Q: What surface does the binder cover?

A: A largely hydrophobic face on the first and third helices of a Pseudomonadota HTH deoR-type domain-containing protein, edged by polar side chains. All structures and binding outcomes here are predicted by computation rather than measured.

Q: The target is: MDTQRLFQIYLLLLPGEQVTAVQLAQATGASERTVYRDLQRLAQAGLQVHGAAGVGYRLREPAALPPLLLSADEMRALVAGAYAAQDSGDAAIAQASGSLLDKVRAIVPPRSRAKYGLRT

The starting binder, our first parent sequence, is: QSSHLSEKKLKLLVTAMKALYSRFRGKDIEKAFKKFEEMSEIIENNPADEAEYKVSEILAKLQ

Computed backbone of the complex, before any changes:
């Protein structure tokens, strides 16, 4: 397995445009058969690659912002804001706020959750 | 070389790809590939748990 080729394929998919297996093979210097196996491996590893042979492939990952370094006070403010946004009349914002809180819970140790204002 | 990585190693590899993209955002692509090569060697040549530990240390320093 050529891990550098997997990274190259990942980077070629990142713009979110549709890319064919032929284009990926030409860019990587691999066969189309190899590219199909690589795409299957990336999908099995949890990368949201969508498409089919003859149609092309695209990455459906959510638009990612750069990582942010947050102080403890900024994290507390973010959490408080997320809970307030869950009570908004905008269903899309309320759902996004819930997703945000899930991500915060995943990185904050359970014993520290009260420190940042995380409920339950 | 082996054409197969365990599912855990493949997931670790994808985690490294995402972290490097986030850090470099297309500006220092050659540096991103070199750093990825370092982590890929660790993933390919170590047991999955040891690879996870070593790669996590490298990723923590990128943030």
């Amino acid at each position: 397995m050529d891990t550098q080729r997997l990274f190259q394929i990942y980077l070629l998919l990142l713009p979110g445009e549709q890319v064919t297996a032929v284009q990926l093979a030409q860019a990587t210097g691999a066969s189309e058969r190899t590219v199909y196996r690589d795409l299957q491996r990336l999908a099995q590893a949890g990368l949201q690659v969508h498409g089919a042979a003859g149609v092309g492939y695209r990455l459906r990952e959510p638009a990612a912002l750069p990582p942010l370094l947050l102080s403890a006070d900024e994290m507390r403010a973010l959490v408080a804001g997320a809970y307030a946004a869950q009570d908004s009349g905008d269903a899309a914002i309320a759902q996004a706020s819930g997703s945000l809180l899930d991500k915060v819970r995943a990185i904050v140790p359970p014993r520290s959750r009260a420190k940042y204002g995380l409920r339950t | 070389q082996s054409s197969h990585l365990s599912e855990k190693k493949l997931k670790l590899l994808v985690t490294a790809m995402k972290a490097l993209y986030s850090r470099f955002r297309g500006k220092d692509i050659e540096k991103a590939f070199k750093k990825f090569e370092e982590m890929s060697e660790i993933i390919e040549n170590n047991p999955a748990d040891e690879a996870e530990y070593k790669v996590s240390e490298i990723l923590a320093k990128l943030q």

What happens when binder leucine 10 goes to isoleucine and phenylalanine 33 to tryptophan?

A: The pair is predicted to impair binding. Ile10 trades the target's Met1 for Ala45, while Trp33 adds target Gln4. Binder Met17 and Leu20 lose hydrophobic contacts, suggesting disturbed central packing.

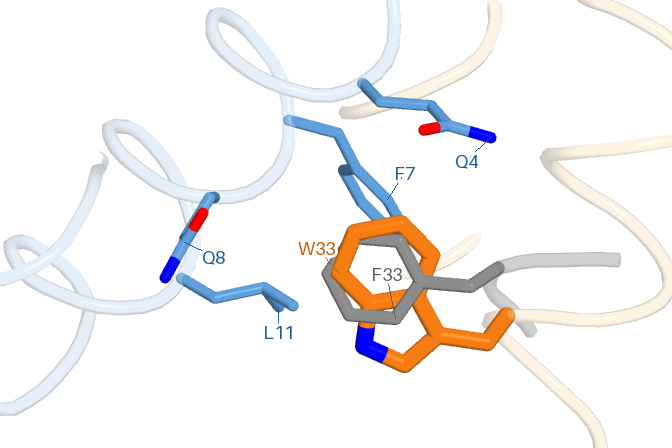
Phenylalanine 33 to tryptophan beside target Gln4, Phe7, Gln8 and Leu11, with the old side chain gray, the new orange and target residues blue. Throughout, dashed lines are the polar contacts of just the one model drawn; the description keeps to bonds found in a majority of the models.

Q: What about lysine 54 to arginine?

A: Predicted binding is about unchanged. Both are positively charged, and neither steadily touches the target from the binder's third helix.

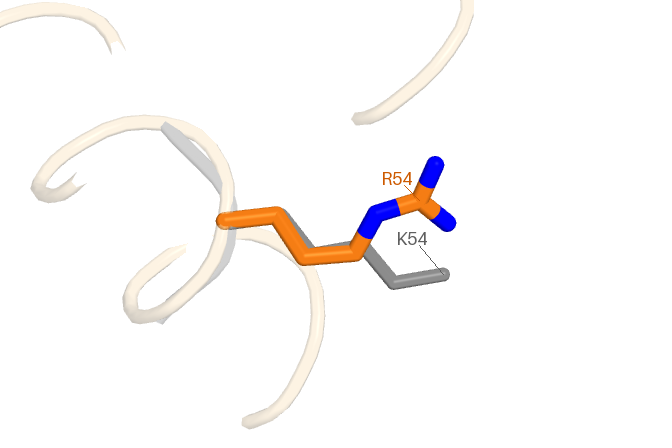
Lysine 54 to arginine, with no target residue nearby.

Q: And serine 40 to asparagine?

A: This is predicted to impair binding severely. Ser40, on the binder's second helix, hydrogen-bonds to the target's Thr3. With asparagine, no reliable complex emerges; the longer amide probably fits poorly where a small hydroxyl sat.

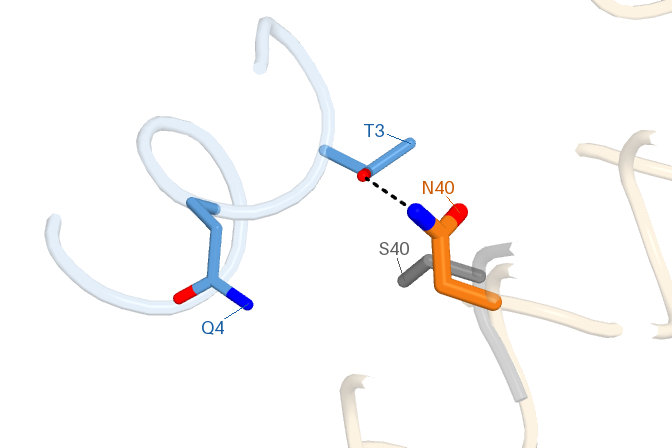
Serine 40 to asparagine near target Thr3 and Gln4.

Q: Glutamate 7 to aspartate, with alanine 32 to valine?

A: Together they are predicted to impair binding. Asp7 gives up a faint contact with target Gln44. Val32 still meets target Phe7, but binder Met17, Leu20 and Ile29 each lose a contact. Branched valine may crowd that cluster.

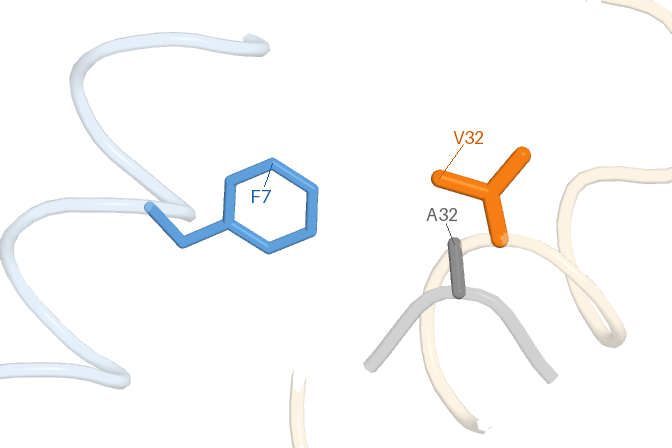
Alanine 32 to valine beside target Phe7.

Q: Glutamate 7 to threonine, with methionine 17 to leucine?

A: The prediction is impaired binding, with no dependable placement. Glu7 is peripheral, whereas Met17, on the binder's first helix, nestles among the target's Leu6, Phe7, Tyr10 and Leu42. Leucine may lack the necessary reach and flexibility, though it is not tested alone.

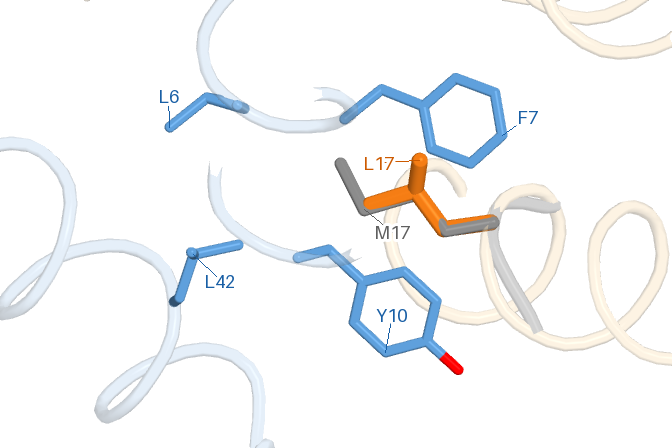
Methionine 17 to leucine among target Leu6, Phe7, Tyr10 and Leu42.

Q: How do leucine 20 to proline and phenylalanine 36 to tryptophan fare?

A: They are predicted to impair binding sharply, leaving the arrangement uncertain. Both original residues lean on the target's Phe7. Proline could distort the first helix, and tryptophan could overfill the space beside target Thr3 and Gln4.

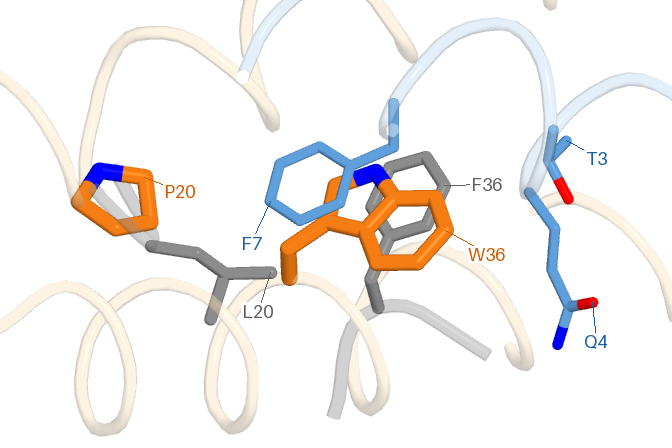
Leucine 20 to proline and phenylalanine 36 to tryptophan around target Thr3, Gln4 and Phe7.

Q: Leucine 13 to phenylalanine, with phenylalanine 36 to leucine?

A: Predicted binding holds roughly steady, so the parent sequence stays. Phe13 extends beyond the target's Thr3 to Met1 and Leu6, while Leu36 releases target Gln4. Growing one hydrophobic side chain may offset shrinking its neighbor.

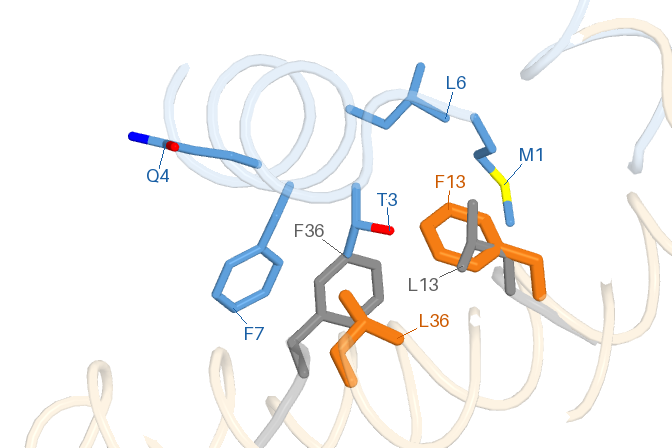
Leucine 13 to phenylalanine and phenylalanine 36 to leucine near target Met1, Thr3, Leu6 and Phe7.

Q: Leucine 10 to methionine, with lysine 18 to proline?

A: This design is predicted to improve binding and becomes the parent sequence. Met10 keeps the target's Met1 and Arg41 and adds Leu6 and Ala45, plausibly through its longer, flexible chain. Pro18 still touches target Tyr10 but forfeits a salt bridge to target Glu61. Proline usually strains helices, and its own contribution is unknown.

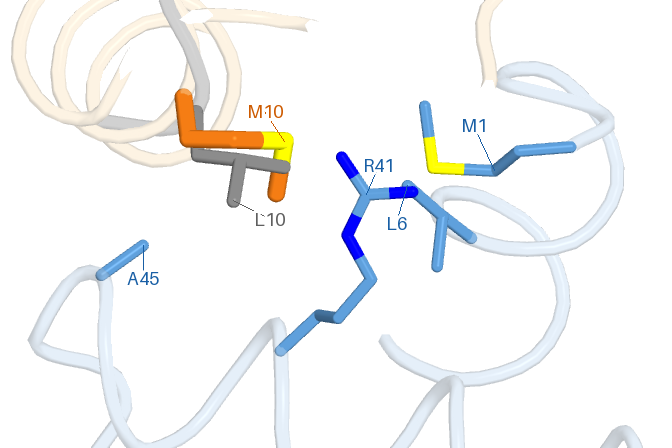
Leucine 10 to methionine among target Met1, Leu6, Arg41 and Ala45.

Q: Tyrosine 21 to phenylalanine, with glutamine 63 to phenylalanine?

A: These are predicted to impair binding greatly, and no convincing complex forms. Tyr21 lay against the target's Leu11 and Leu14, and the terminal Gln63 against target Leu69. Both changes remove polar groups, but the contacts do not reveal which matters.

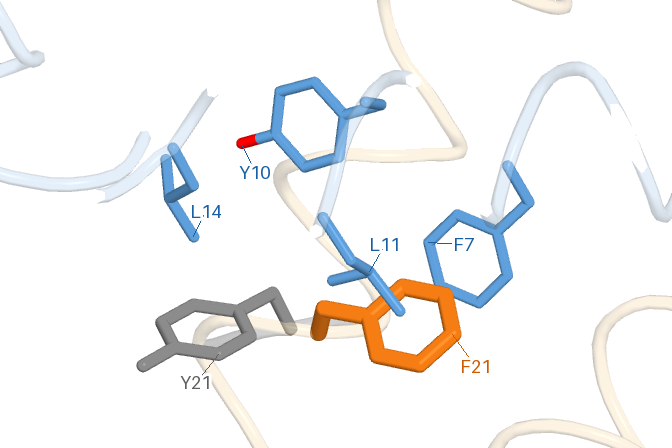
Tyrosine 21 to phenylalanine near target Phe7, Tyr10, Leu11 and Leu14.

Q: And tyrosine 21 to alanine alone?

A: It is predicted to improve binding and is carried forward. Ala21 only grazes the target's Tyr10, Leu11 and Leu14, so the gain comes despite less contact. Perhaps the ring was crowded, or alanine steadies the helix. The tyrosine hydroxyl appears dispensable.

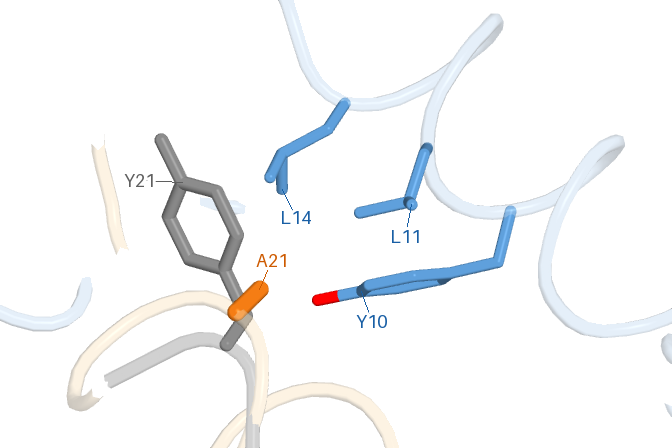
Tyrosine 21 to alanine beside target Tyr10, Leu11 and Leu14.

Q: Leucine 20 to methionine, with glutamate 37 to aspartate?

A: Here the changes are predicted to impair binding. Met20 still meets target Phe7 and Asp37 still brushes target Gln4, so the contacts leave the decline unexplained.

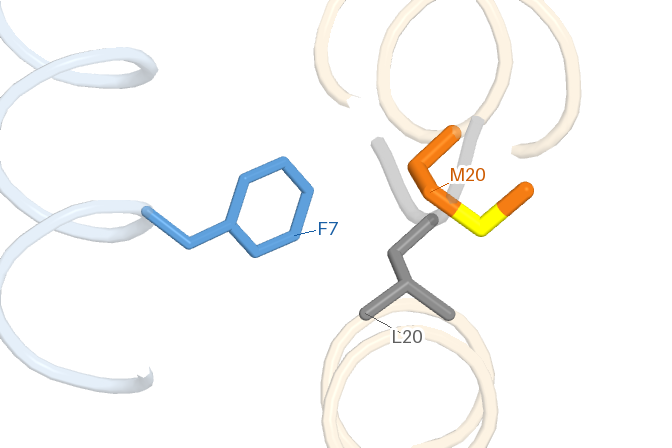
Leucine 20 to methionine beside target Phe7.

Q: Valine 14 to proline, with glutamate 44 to glutamine?

A: They are predicted to impair binding badly, with no trustworthy placement. Val14 rests on the target's Ala45, while Glu44 hardly reaches target Thr3. A second proline in the first helix, removing another backbone hydrogen bond, seems the likelier cause.

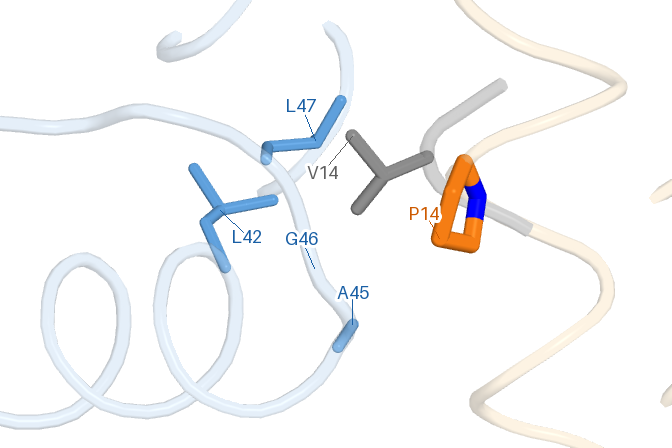
Valine 14 to proline near target Leu42, Ala45 and Leu47.

Q: Valine 14 to tryptophan, with phenylalanine 33 to alanine?

A: This combination is predicted to impair binding heavily and leaves the complex unresolved. Tryptophan may be too bulky beside target Ala45, while alanine removes the ring covering target Phe7, Gln8 and Leu11. Either could be responsible.

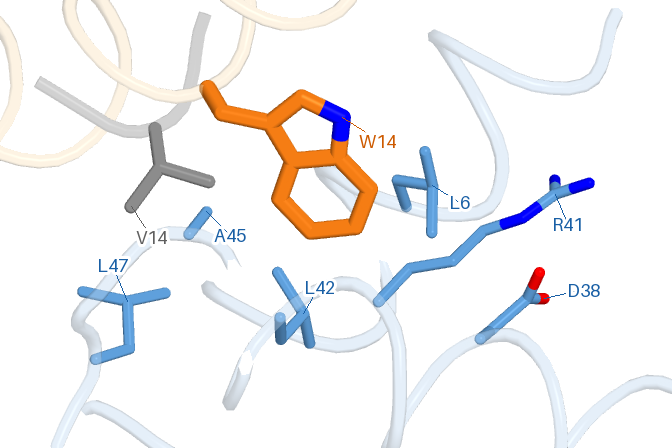
Valine 14 to tryptophan near target Arg41, Leu42, Ala45 and Leu47.

Q: Methionine 10 to leucine, with phenylalanine 33 to isoleucine?

A: The two are predicted to impair binding. Leu10 and binder Leu5 both lose the target's Met1. Ile33 keeps target Phe7 and gains Gln4 but drops Gln8 and Leu11. Both replacements seem to cover too little of the hydrophobic face.

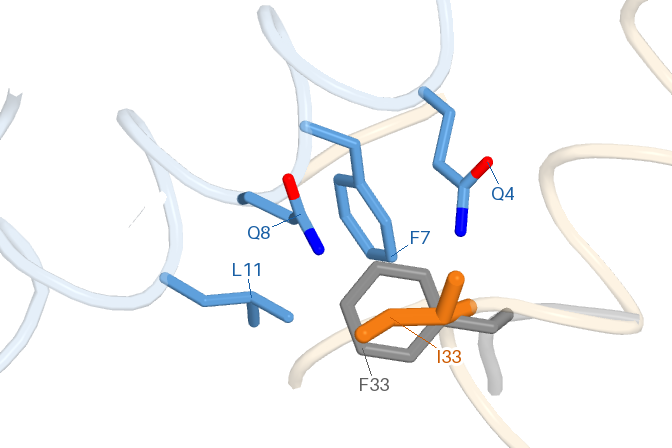
Phenylalanine 33 to isoleucine beside target Gln4, Phe7, Gln8 and Leu11.

Q: Leucine 13 to glutamate, with isoleucine 29 to valine?

A: Predicted binding is drastically impaired, with no credible arrangement. Leu13 sits against target Thr3, whereas Ile29 only skims target Leu11. Burying a charge among hydrophobic neighbors is probably the larger cost.

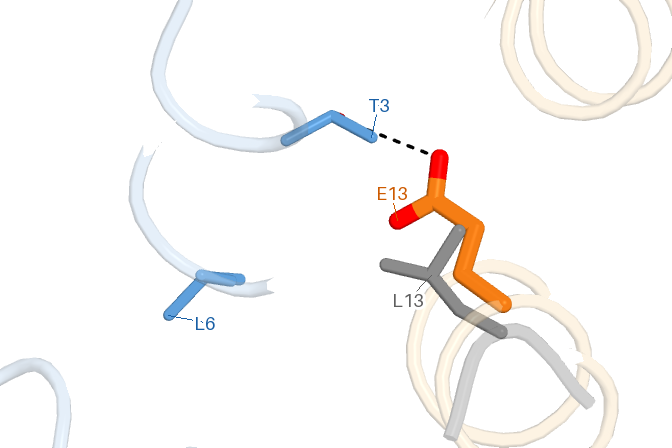
Leucine 13 to glutamate near target Thr3 and Leu6.

Q: Methionine 39 to isoleucine, with glutamate 44 to lysine?

A: These are predicted to improve binding, and both enter the parent sequence. Position 39 has no lasting target contact before or after, and Lys44 adds just a light touch on target Met1 to that on Thr3. Internal packing or the charge reversal near target Asp2 might help, but the contacts do not settle it.

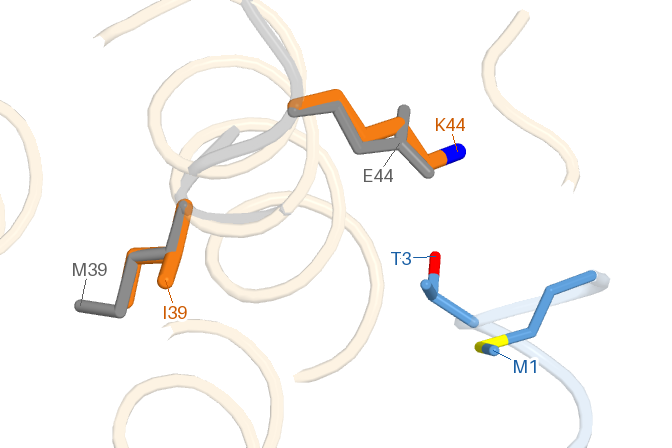
Methionine 39 to isoleucine and glutamate 44 to lysine, with target Met1 and Thr3.

Q: What does lysine 11 to arginine do?

A: It makes little difference to predicted binding and is not kept. Both long, positive side chains lie against the target's Ala45.

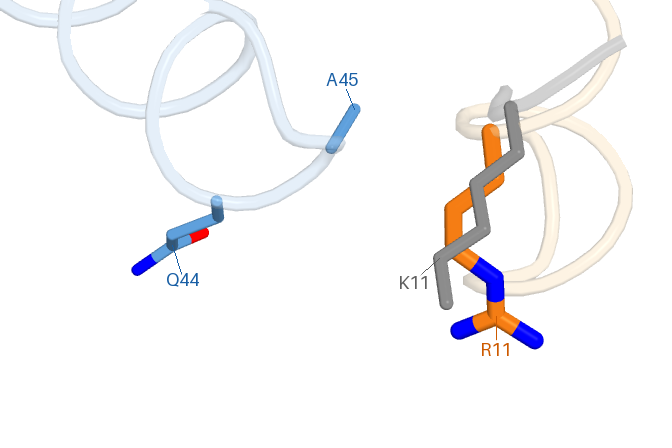
Lysine 11 to arginine beside target Gln44 and Ala45.

Q: Alanine 32 to methionine, with glutamate 37 to aspartate?

A: Predicted binding stays much the same. Met32 reaches past target Phe7 to Leu11, but binder Ser40 fits less closely against target Thr3. Asp37 still brushes target Gln4; its being tolerated here hints that Met20 caused the earlier decline.

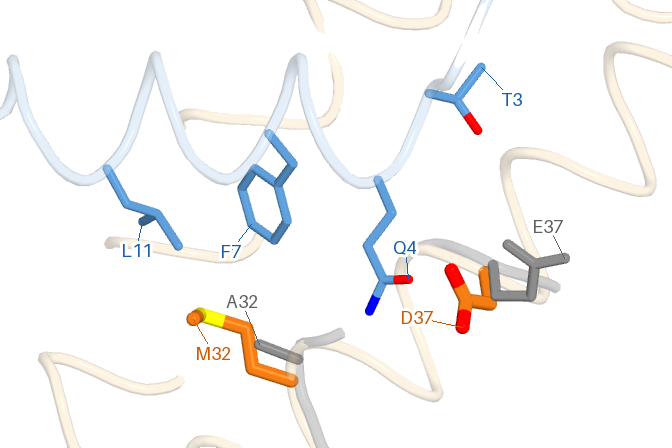
Alanine 32 to methionine and glutamate 37 to aspartate near target Thr3, Gln4, Phe7 and Leu11.

Q: Alanine 32 to methionine, with alanine 48 to glutamate?

A: Predicted binding is essentially level, and the parent sequence stands. Met32 again adds target Leu11, while position 48 stays clear of the target. An extra contact need not bring a gain.

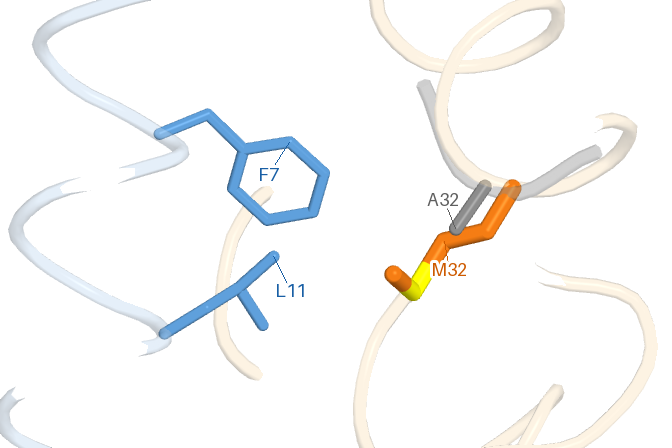
Alanine 32 to methionine beside target Phe7 and Leu11.

Q: Which design is best overall?

A: The one carrying Met10, Pro18, Ala21, Ile39 and Lys44. It is predicted to bind far better than the start, with a confidently modelled interface.

Its sequence is: QSSHLSEKKMKLLVTAMPALASRFRGKDIEKAFKKFEEISEIIKNNPADEAEYKVSEILAKLQ

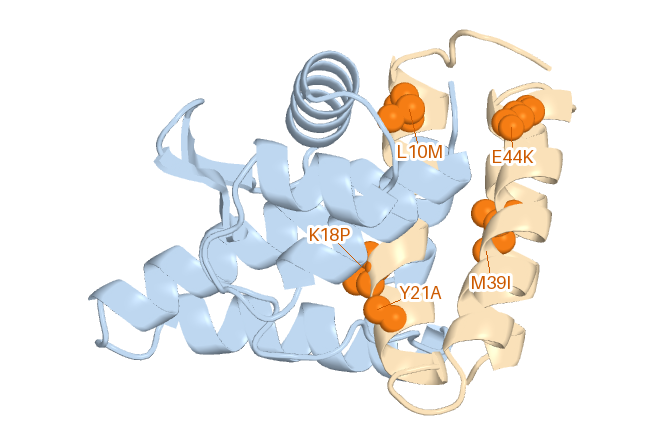
The final complex, target pale blue and binder pale orange, with side chains that differ from the start as orange spheres.

Q: What does this target want from a binder?

A: The predictions favor hydrophobic cover around the target's Phe7, supplied by binder Met17, Leu20, Ala32, Phe33 and Phe36. They favor flexible methionines at binder positions 10 and 17, compact Val14 against target Ala45, a hydrophobic residue at 13, small alanine at 21, and Ser40 hydrogen-bonding to target Thr3. Binder positions 11, 48 and 54 appear more forgiving.

They disfavor asparagine at binder position 40. On evidence from paired changes, they also argue against charge at 13, proline at 14 or 20, tryptophan at 14 or 36, and replacing Phe33 with anything much larger or smaller.